Designing a minibinder for a winged helix-turn-helix regulator

The target is a winged helix-turn-helix transcriptional regulator from a Leptospiraceae bacterium, possibly just one domain of it. Its site is almost entirely helical, with hydrophobic and charged side chains intermixed. The binder is a helical protein of 94 residues. All structures and outcomes here are computed, and none was measured in an assay.

Target sequence: MRPKRTDLSEGELDEVFHALADGTRRKMLQMMAAGPCRVGDFTEQFSITAPAISRHLRVLERSGLIRRTVTGRNHQISLRPNALLGIDQWLRQYSAFWEGNLDSLEKYVLKKKNTRK

Starting binder sequence: SELREEVEEIEEQLGAIGRKAEVFYYGKLYKEGKLSEEKAREIIEEAIDLMAEKYGLSREEVREILKEVKEEFGFSESDLFTLLTYFIAVEVSQ

The predicted pose of the binder on its target:
């Protein structure tokens, strides 16, 4: 069973959640929230190679969460405006369904503990 | 002040969204058969460890309970996997 979508396609949701499911990419987005970044900022912060950072950036660009702006030799990488606003409602519906099932799981576990004592 | 507020709002959104993005993404990969056996095992074992700790049960007791829950709730394997992934997300955020 799936929550109803709001205004993002299934493919767009897939790409965004793929991008957000990685801790390094989430930290990269947090850095970009403070202002535009360059690849070097990420390599310094995460102590990983430039090719590895480039692969993360490719995933983030594909998701539509970031943009790259080139002025001469200067490559700036920043959050796209309103990148996160379009998925909030879908996530709330998705969460409510699974929170209900977690409550049921907990009740079941506690019932079983009581019958074993 | 306005820039500071915007940064704080984005950081809050990322925190709330990130915890749930992993649930959605890994649940979908599992259902489609695209999640590696190693990664699926890691998630299942982490959930079992967390449940055992939270409820004062052995890991084997947790496994037995999860078999019962799958049957009682009418869950597919992917439904159970998603429930466990969501359990981890809730427990780690606390």
């Amino acid at each position: 069973m799936r929550p109803k979508r709001t205004d993002l396609s299934e493919g767009e949701l897939d790409e965004v959640f793929h991008a957000l499911a990685d801790g390094t990419r989430r930290k990269m987005l947090q850095m970009m929230a403070a202002g535009p970044c360059r690849v070097g900022d990420f390599t310094e912060q995460f102590s990983i190679t430039a090719p590895a950072i480039s692969r993360h950036l490719r995933v983030l660009e594909r998701s539509g969460l970031i943009r790259r702006t080139v002025t001469g030799r200067n490559h700036q990488i920043s959050l796209r405006p309103n990148a996160l606003l379009g998925i909030d409602q879908w996530l709330r519906q998705y969460s409510a369904f699974w929170e209900g099932n977690l409550d049921s799981l907990e009740k079941y576990v506690l019932k079983k503990k009581n019958t074993r004592k | 002040s306005e820039l500071r507020e915007e940064v704080e709002e984005i950081e809050e959104q990322l925190g709330a969204i990130g915890r749930k993005a992993e649930v959605f993404y890994y649940g979908k990969l599992y259902k489609e058969g695209k999640l590696s056996e190693e990664k699926a095992r890691e998630i299942i074992e982490e959930a079992i460890d967390l449940m055992a700790e939270k409820y004062g049960l052995s890991r084997e007791e947790v496994r037995e309970i999860l078999k019962e829950v799958k049957e009682e709730f009418g869950f597919s394997e992917s439904d159970l996997f998603t429930l466990l992934t969501y359990f981890i997300a809730v427990e780690v955020s606390q």

Each trial alters the working design, meaning the best binder so far, and is compared with it. Residues belong to the binder unless marked as the target's.

Trial 1. Could Ile17Arg and Phe24Lys, both in helix 1, weaken the interaction with the target?

Result: Unlikely; predicted binding stays similar, and neither is kept. Arg17 still touches target Leu84 and Leu91, adding a hydrogen bond to the former's backbone and a salt bridge to target Asp88. Lys24 lies against target Phe17, Trp90 and Tyr94, as the phenylalanine did. Their long carbon stems may stand in for hydrophobic side chains.

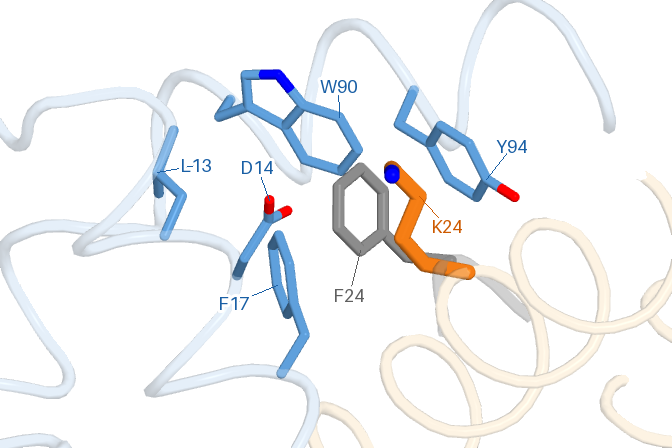
Phe24Lys near target Phe17, Trp90 and Tyr94, with the old side chain gray, the new one orange and target residues blue. These views use one predicted model apiece and draw its polar contacts as dashes; the text goes by what most predictions agree on, which may be fewer bonds.

Trial 2. How would you characterise the effect of Leu14Ile and Gly15Glu on binding?

Result: Favourable; predicted binding improves, and both enter the working design. Ile14 keeps the leucine's contacts with target Leu29, Gln30 and Leu84 and also reaches target Arg26. Glu15 forms a salt bridge with that arginine, where glycine had no lasting contact. This trial alone cannot divide the credit.

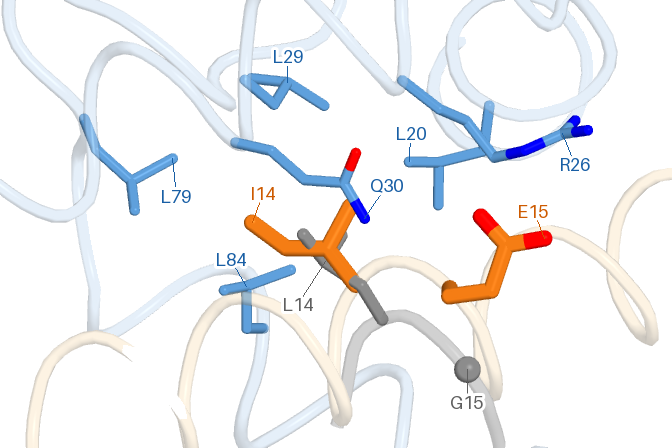
Leu14Ile and Gly15Glu with target Arg26, Leu29, Gln30 and Leu84.

Trial 3. What do Ile17Val, Ala21Gly, Phe73Tyr and Leu83Asp do to recognition of the target?

Result: Predicted recognition suffers badly, so all are dropped. Val17 loses target Leu84, Gly21 gives up alanine's packing against target Phe17 and Leu20, and Tyr73 in helix 3 trades target Ser104 and Leu105 for Tyr108. In helix 4, Asp83 retains target Leu105 but loses Trp98, Asn101 and Leu102. Putting a charge on this largely hydrophobic surface is one plausible cost.

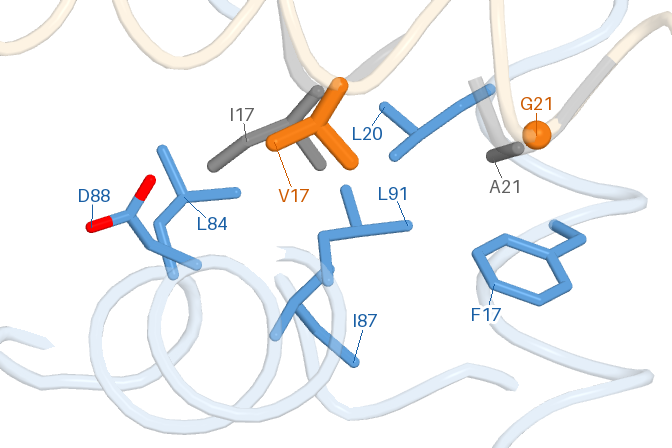
Ile17Val and Ala21Gly with target Phe17, Leu20, Leu84 and Leu91.

Trial 4. Are Ile17Glu and Leu83Ala something I'd regret ordering?

Result: Probably; predicted binding gets worse, and the pair is set aside. Glu17 leaves target Leu84 and Leu91 and sits near the like charge of target Asp88. Ala83 reaches only target Asn101. Repulsion, lost packing or both could be responsible.

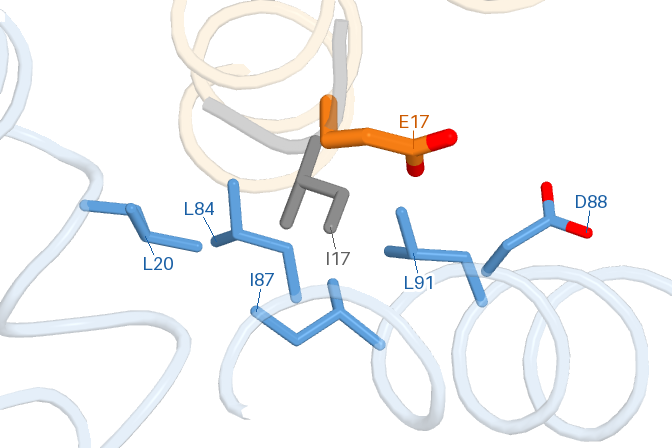
Ile17Glu with target Leu84, Asp88 and Leu91.

Trial 5. Could Gly18Met, in helix 1, weaken the interaction?

Result: Yes, it is predicted to, and glycine stays. Gly18 only grazes target Leu20 and Arg26. Methionine presses against target Arg26 and Gln30, while Val7, Glu11 and Ile14 each lose a contact. The added bulk seems to nudge the helix out of place.

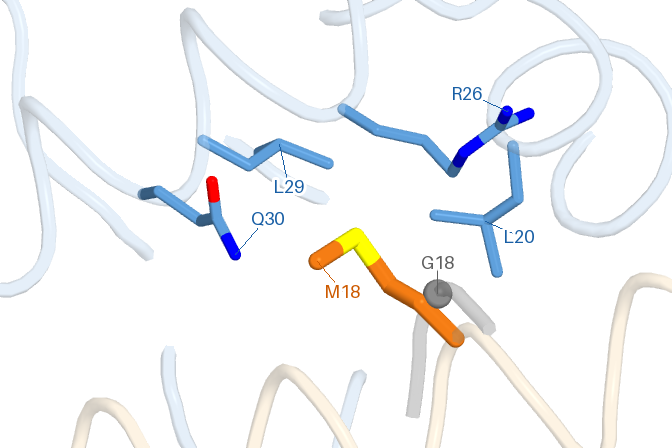
Gly18Met with target Leu20, Arg26 and Gln30.

Trial 6. Characterise the effect of Ile10Val, Glu15Gly, Ile17Pro and Gly18Leu on binding.

Result: Very unfavourable; modelled binding falls sharply, and none is kept. Val10 still meets target Ala33, but Gly15 forfeits the salt bridge to target Arg26. Pro17 scarcely reaches isoleucine's partners and may distort helix 1, since proline cannot donate a backbone hydrogen bond. Leu18 meets target Leu20 and Gln30, again adding bulk where room appears scarce.

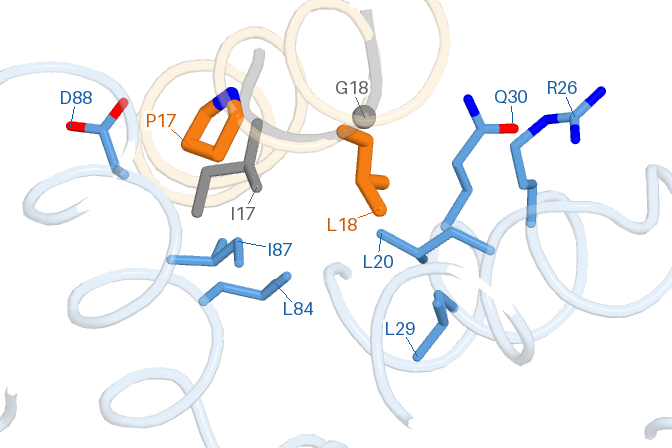
Ile17Pro and Gly18Leu with target Leu20, Gln30, Leu84 and Asp88.

Trial 7. Can you help me understand how Ile14Met and Ala21Asp affect recognition?

Result: Recognition is predicted to suffer greatly, and both are discarded. Met14 loses all of isoleucine's partners. Asp21 gains a salt bridge to target Arg26 but leaves target Phe17 and Leu20. Val7, Ile10 and Glu11 also lose contacts, suggesting that helix 1 shifts at a cost the new bridge cannot repay.

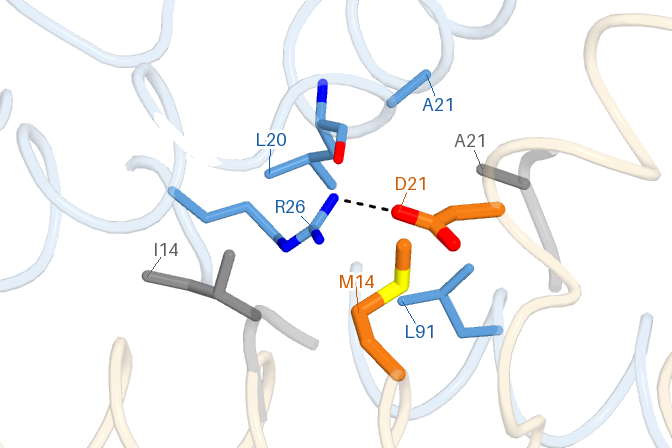
Ile14Met and Ala21Asp with target Leu20, Ala21, Arg26 and Leu91, the old binder laid onto the new pose.

Trial 8. Would I regret ordering Val7Tyr, Glu11Tyr, Ile14Asn and Lys20Trp?

Result: Probably; computed binding worsens, so the working design stands. Tyr7 moves from target Ala33 and Ala34 to Leu79 and Leu84. Tyr11 spreads across the surface around target Gln30, and Trp20 extends from target Leu91 to Tyr94, Ser95 and Trp98. Yet polar Asn14 hardly touches the target, and the Glu15 salt bridge disappears. Those losses may outweigh the aromatic packing.

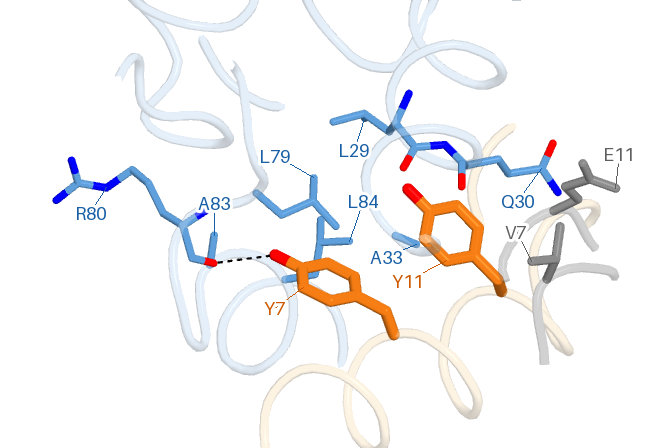
Val7Tyr and Glu11Tyr with target Gln30, Ala33, Leu79 and Leu84, the old binder laid onto the new pose.

Trial 9. Could Glu11Asp, Glu15Arg, Met51Phe and Glu68Arg weaken the interaction?

Result: Yes, weaker binding is predicted, and none carries forward. Asp11 still hydrogen-bonds to target Gln30, and Phe51 in helix 2 adds target Val109 to Leu105. The charge reversals are likelier culprits. Arg15 loses the bridge to target Arg26, while Arg68 in helix 3 loses its hydrogen bond to target Tyr108 and faces target Lys112 with a like charge.

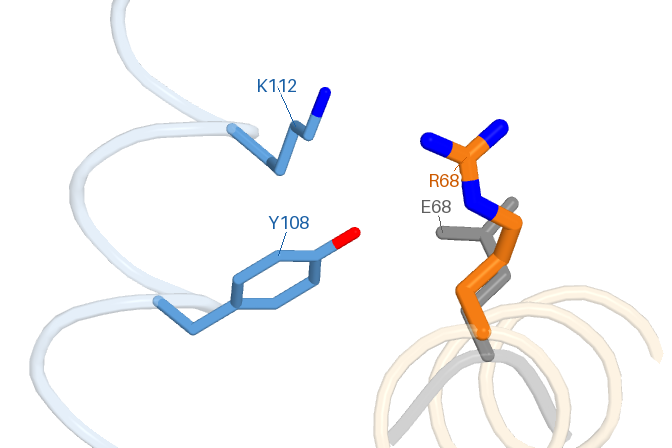
Glu68Arg with target Tyr108 and Lys112.

Trial 10. How would you describe the effect of Glu15Gly alone?

Result: Unfavourable; predicted binding suffers, and glutamate stays. Glycine cannot bridge to target Arg26 and merely brushes target Gln30. This isolates a contribution from Glu15, probably through charge pairing, though glutamate also favours a helix more than glycine does.

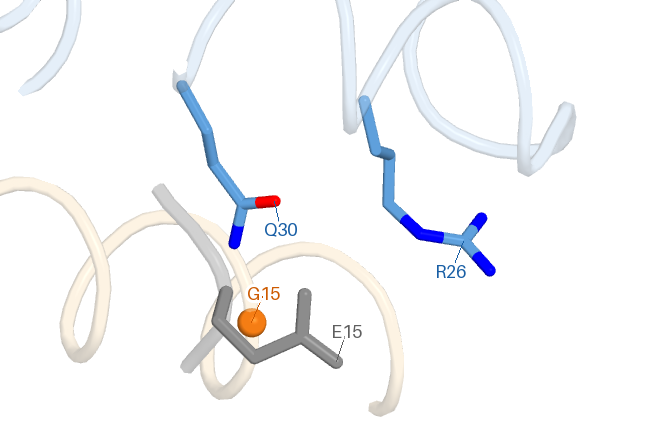
Glu15Gly with target Arg26 and Gln30.

Trial 11. What does Tyr55Phe, in helix 2, do to recognition?

Result: Modelled recognition looks essentially the same, and tyrosine remains. Removing the hydroxyl ends a hydrogen bond to target Glu106, and contact with target Leu110 also goes. The ring still rests on target Glu106 and Val109, so the hydroxyl appears dispensable.

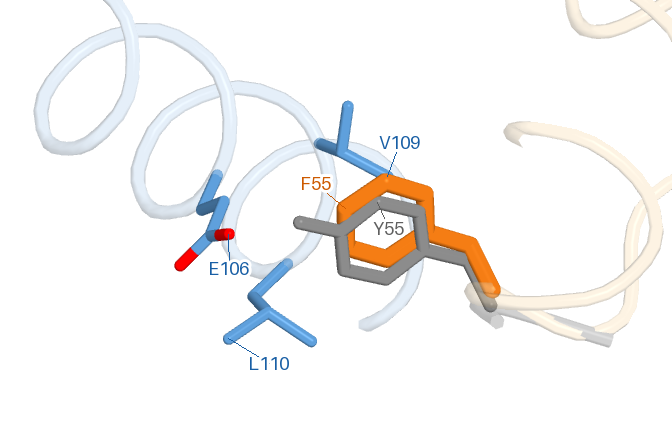
Tyr55Phe with target Glu106, Val109 and Leu110.

Trial 12. Is Lys54Met, in helix 2, something I'd regret ordering?

Result: Not really; predicted binding is about unchanged, and lysine remains. Either side chain only skims target Glu106 in this design, so there seems to be little to lose.

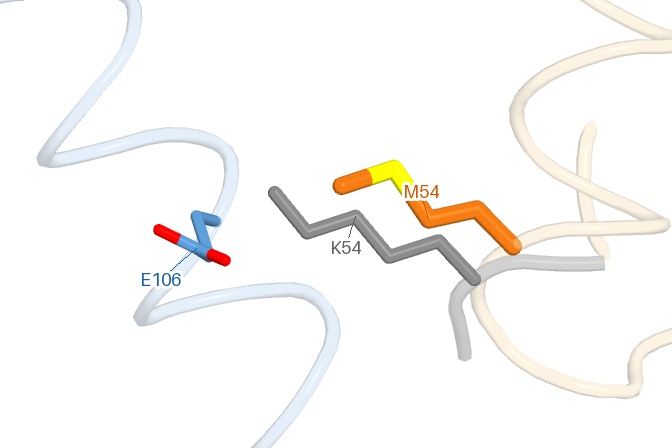
Lys54Met with target Glu106.

Trial 13. Could Glu11Gln, in helix 1, weaken the interaction?

Result: Unlikely; it is predicted to strengthen it, and joins the working design. Gln11 keeps glutamate's contacts with target Gln30 and adds a hydrogen bond to that residue's backbone. An amide can donate to a backbone carbonyl, as a charged carboxylate cannot, which probably explains the gain.

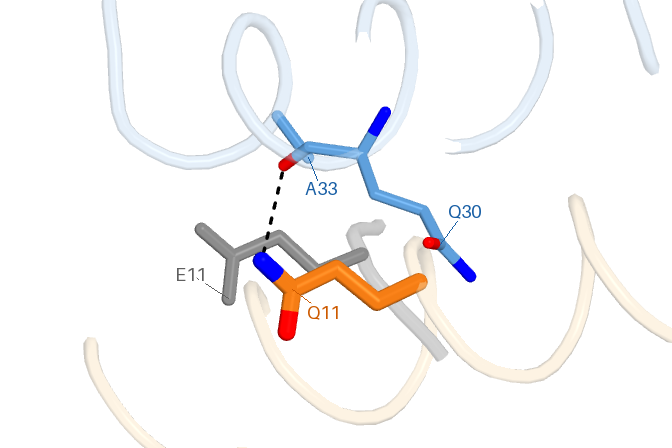
Glu11Gln with target Gln30 and Ala33.

Trial 14. Characterise the effect of Glu2Leu, Ile10Leu, Ala16Arg and Tyr55Trp.

Result: Favourable; computed binding improves, and all are adopted. Leu10 extends from target Ala33 to Leu79. Trp55 gains target Leu105 while giving up target Leu110 and the hydrogen bond to Glu106. Arg16 just reaches target Asp88, and position 2 stays off the interface. Better hydrophobic packing may help, but no substitution is isolated.

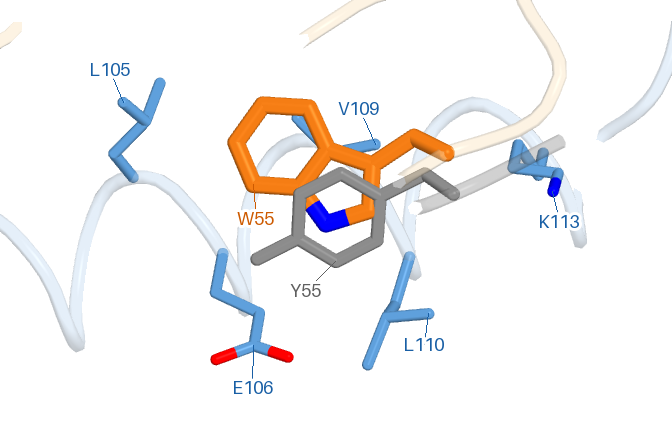
Tyr55Trp with target Leu105, Glu106, Val109, Leu110 and Lys113.

Trial 15. I wonder how Ile14Ser, Ile17Val, Lys20Met and Ala21Gly affect recognition?

Result: Predicted recognition drops steeply, and the set is rejected. Ser14 exchanges isoleucine's packing for a hydrogen bond to target Gln30. Met20 loses target Ser95, and Gly21 keeps only faint contact with target Phe17 and Leu20. Val17 touches more of the target than isoleucine did, apparently without compensating for the shrunken side chains at 14 and 21.

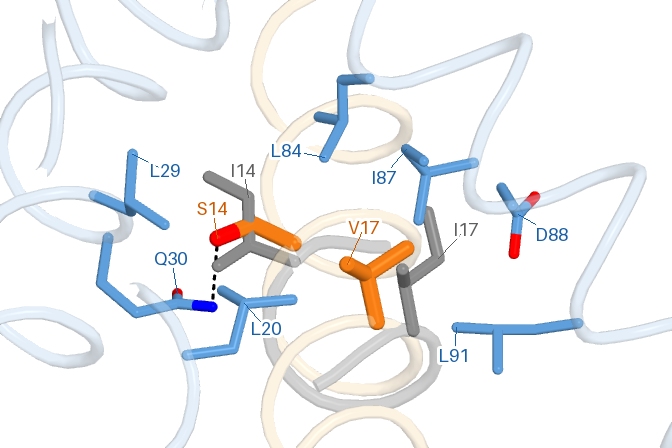
Ile17Val and Ile14Ser with target Leu20, Leu29, Gln30, Leu84 and Leu91.

Trial 16. Are Val7Leu, Gln11Arg, Glu22Met and Leu57Trp something I'd regret ordering?

Result: Probably; binding is expected to worsen, and none is retained. Leu7 loses target Ala33, Arg11 lacks the hydrogen bond to the backbone of target Gln30, and Met22 cannot keep glutamate's salt bridge to target Arg26. Trp57, in a loop, adds target Val109 to Lys113, but the lost polar bonds may matter more.

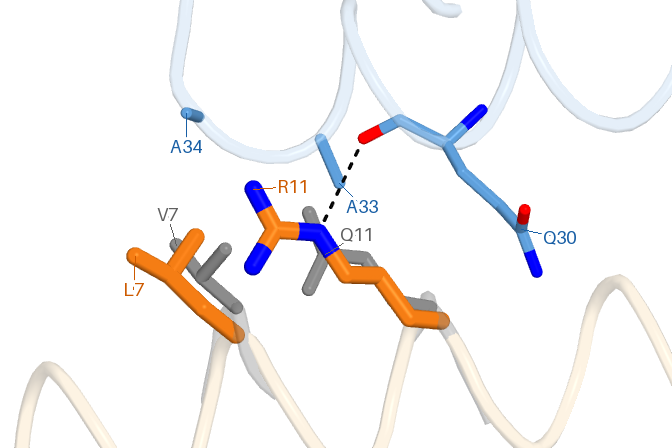
Gln11Arg and Val7Leu with target Gln30, Ala33 and Ala34.

Trial 17. Could Ile14Phe, Ala21Phe, Tyr25His and Phe73Asn weaken the interaction?

Result: Yes, the predicted loss is large, and all are dropped. Phe14 retains only target Leu84, and Phe21 finds no partners beyond alanine's. His25 loses target Phe17 and His18, while Asn73 lets go of target Ser104 and Leu105. Poorly fitting rings and lost aromatic packing could both contribute.

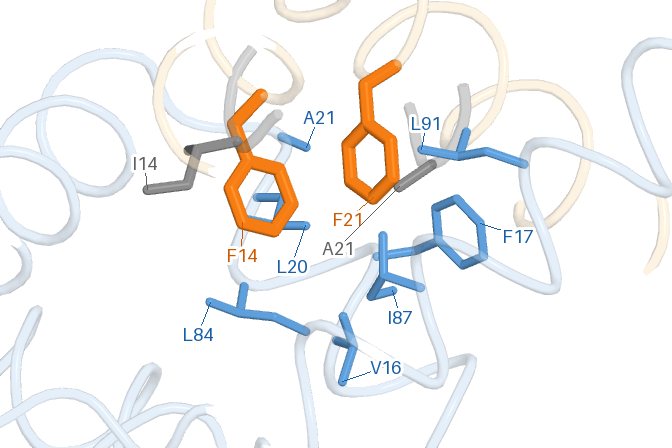
Ile14Phe and Ala21Phe with target Phe17, Leu20, Leu84 and Leu91.

Trial 18. How would you characterise Tyr30Phe, in helix 1?

Result: Neutral; predicted binding is essentially unaltered, and tyrosine stays. Neither ring makes lasting contact with the target, which probably explains the indifference.

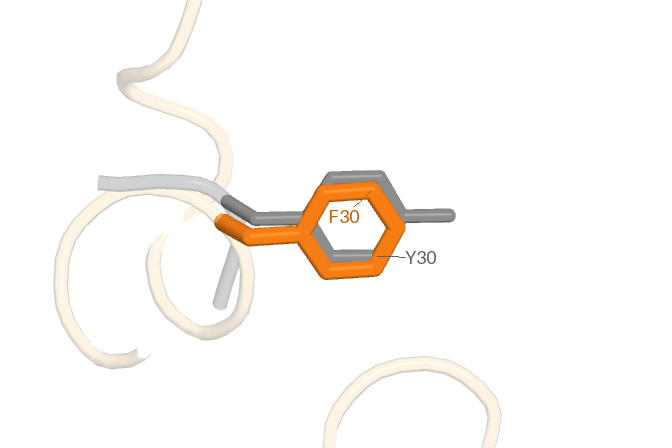
Tyr30Phe, with no target residue close enough to be drawn.

Trial 19. Can you help me understand how Glu5Met, Val23Ala, Asp79Glu and Val92Leu affect recognition?

Result: Predicted recognition improves, and all are kept. In helix 4, the longer Glu79 rests against target Trp98, which aspartate only grazed. The other positions make no sustained contact before or after. Elsewhere, Lys20 leaves target Leu91 and Ser95 for a salt bridge with Glu99. The contacts do not establish which substitution matters.

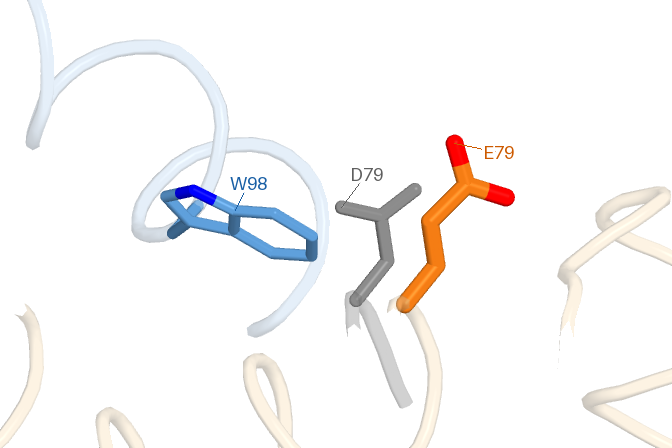
Asp79Glu with target Trp98.

The design from trial 19 is the best overall. It is predicted to bind far better than the starting binder, with a confidently modelled interface.

Final binder sequence: SLLRMEVEELQEQIERIGRKAEAFYYGKLYKEGKLSEEKAREIIEEAIDLMAEKWGLSREEVREILKEVKEEFGFSESELFTLLTYFIAVELSQ

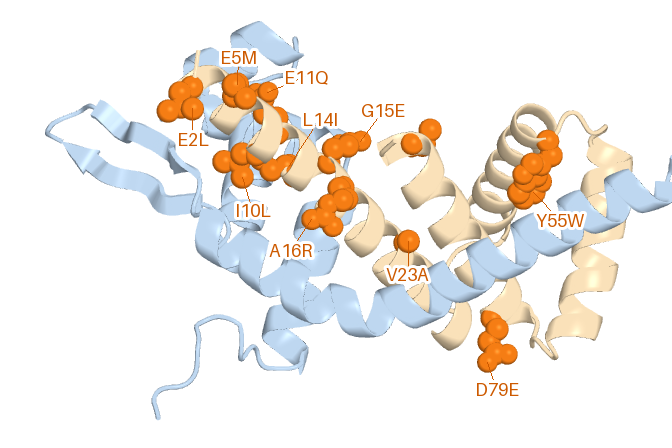
The whole final complex, with the target pale blue, the binder pale orange and side chains that differ from the start as orange spheres.

For this target, the predictions favour a snugly seated helix 1. That means aliphatic side chains at 7, 10 and 14, along the surface formed by target Leu29, Gln30, Ala33, Ala34 and Leu79, with glycine at 18 and alanine at 21. Position 17 seems to need a substantial carbon stem beside target Leu84, as isoleucine and arginine provide. The clearest polar preferences, each tested singly, are glutamine at 11 for the backbone of target Gln30 and glutamate at 15 for target Arg26.

Across the other helices, the models favour an aromatic ring at 55, Phe73 against target Leu105, and Leu83 against target Trp98 and Leu102, with Glu68 paired to target Lys112. Much of this evidence comes from grouped substitutions and is less certain.

The predictions argue against bulk at 18, proline at 17, small or polar residues at 14 and 83, and like charges facing target Arg26, Asp88 or Lys112. Extra contacts seem to be worth little when they unseat those already in place.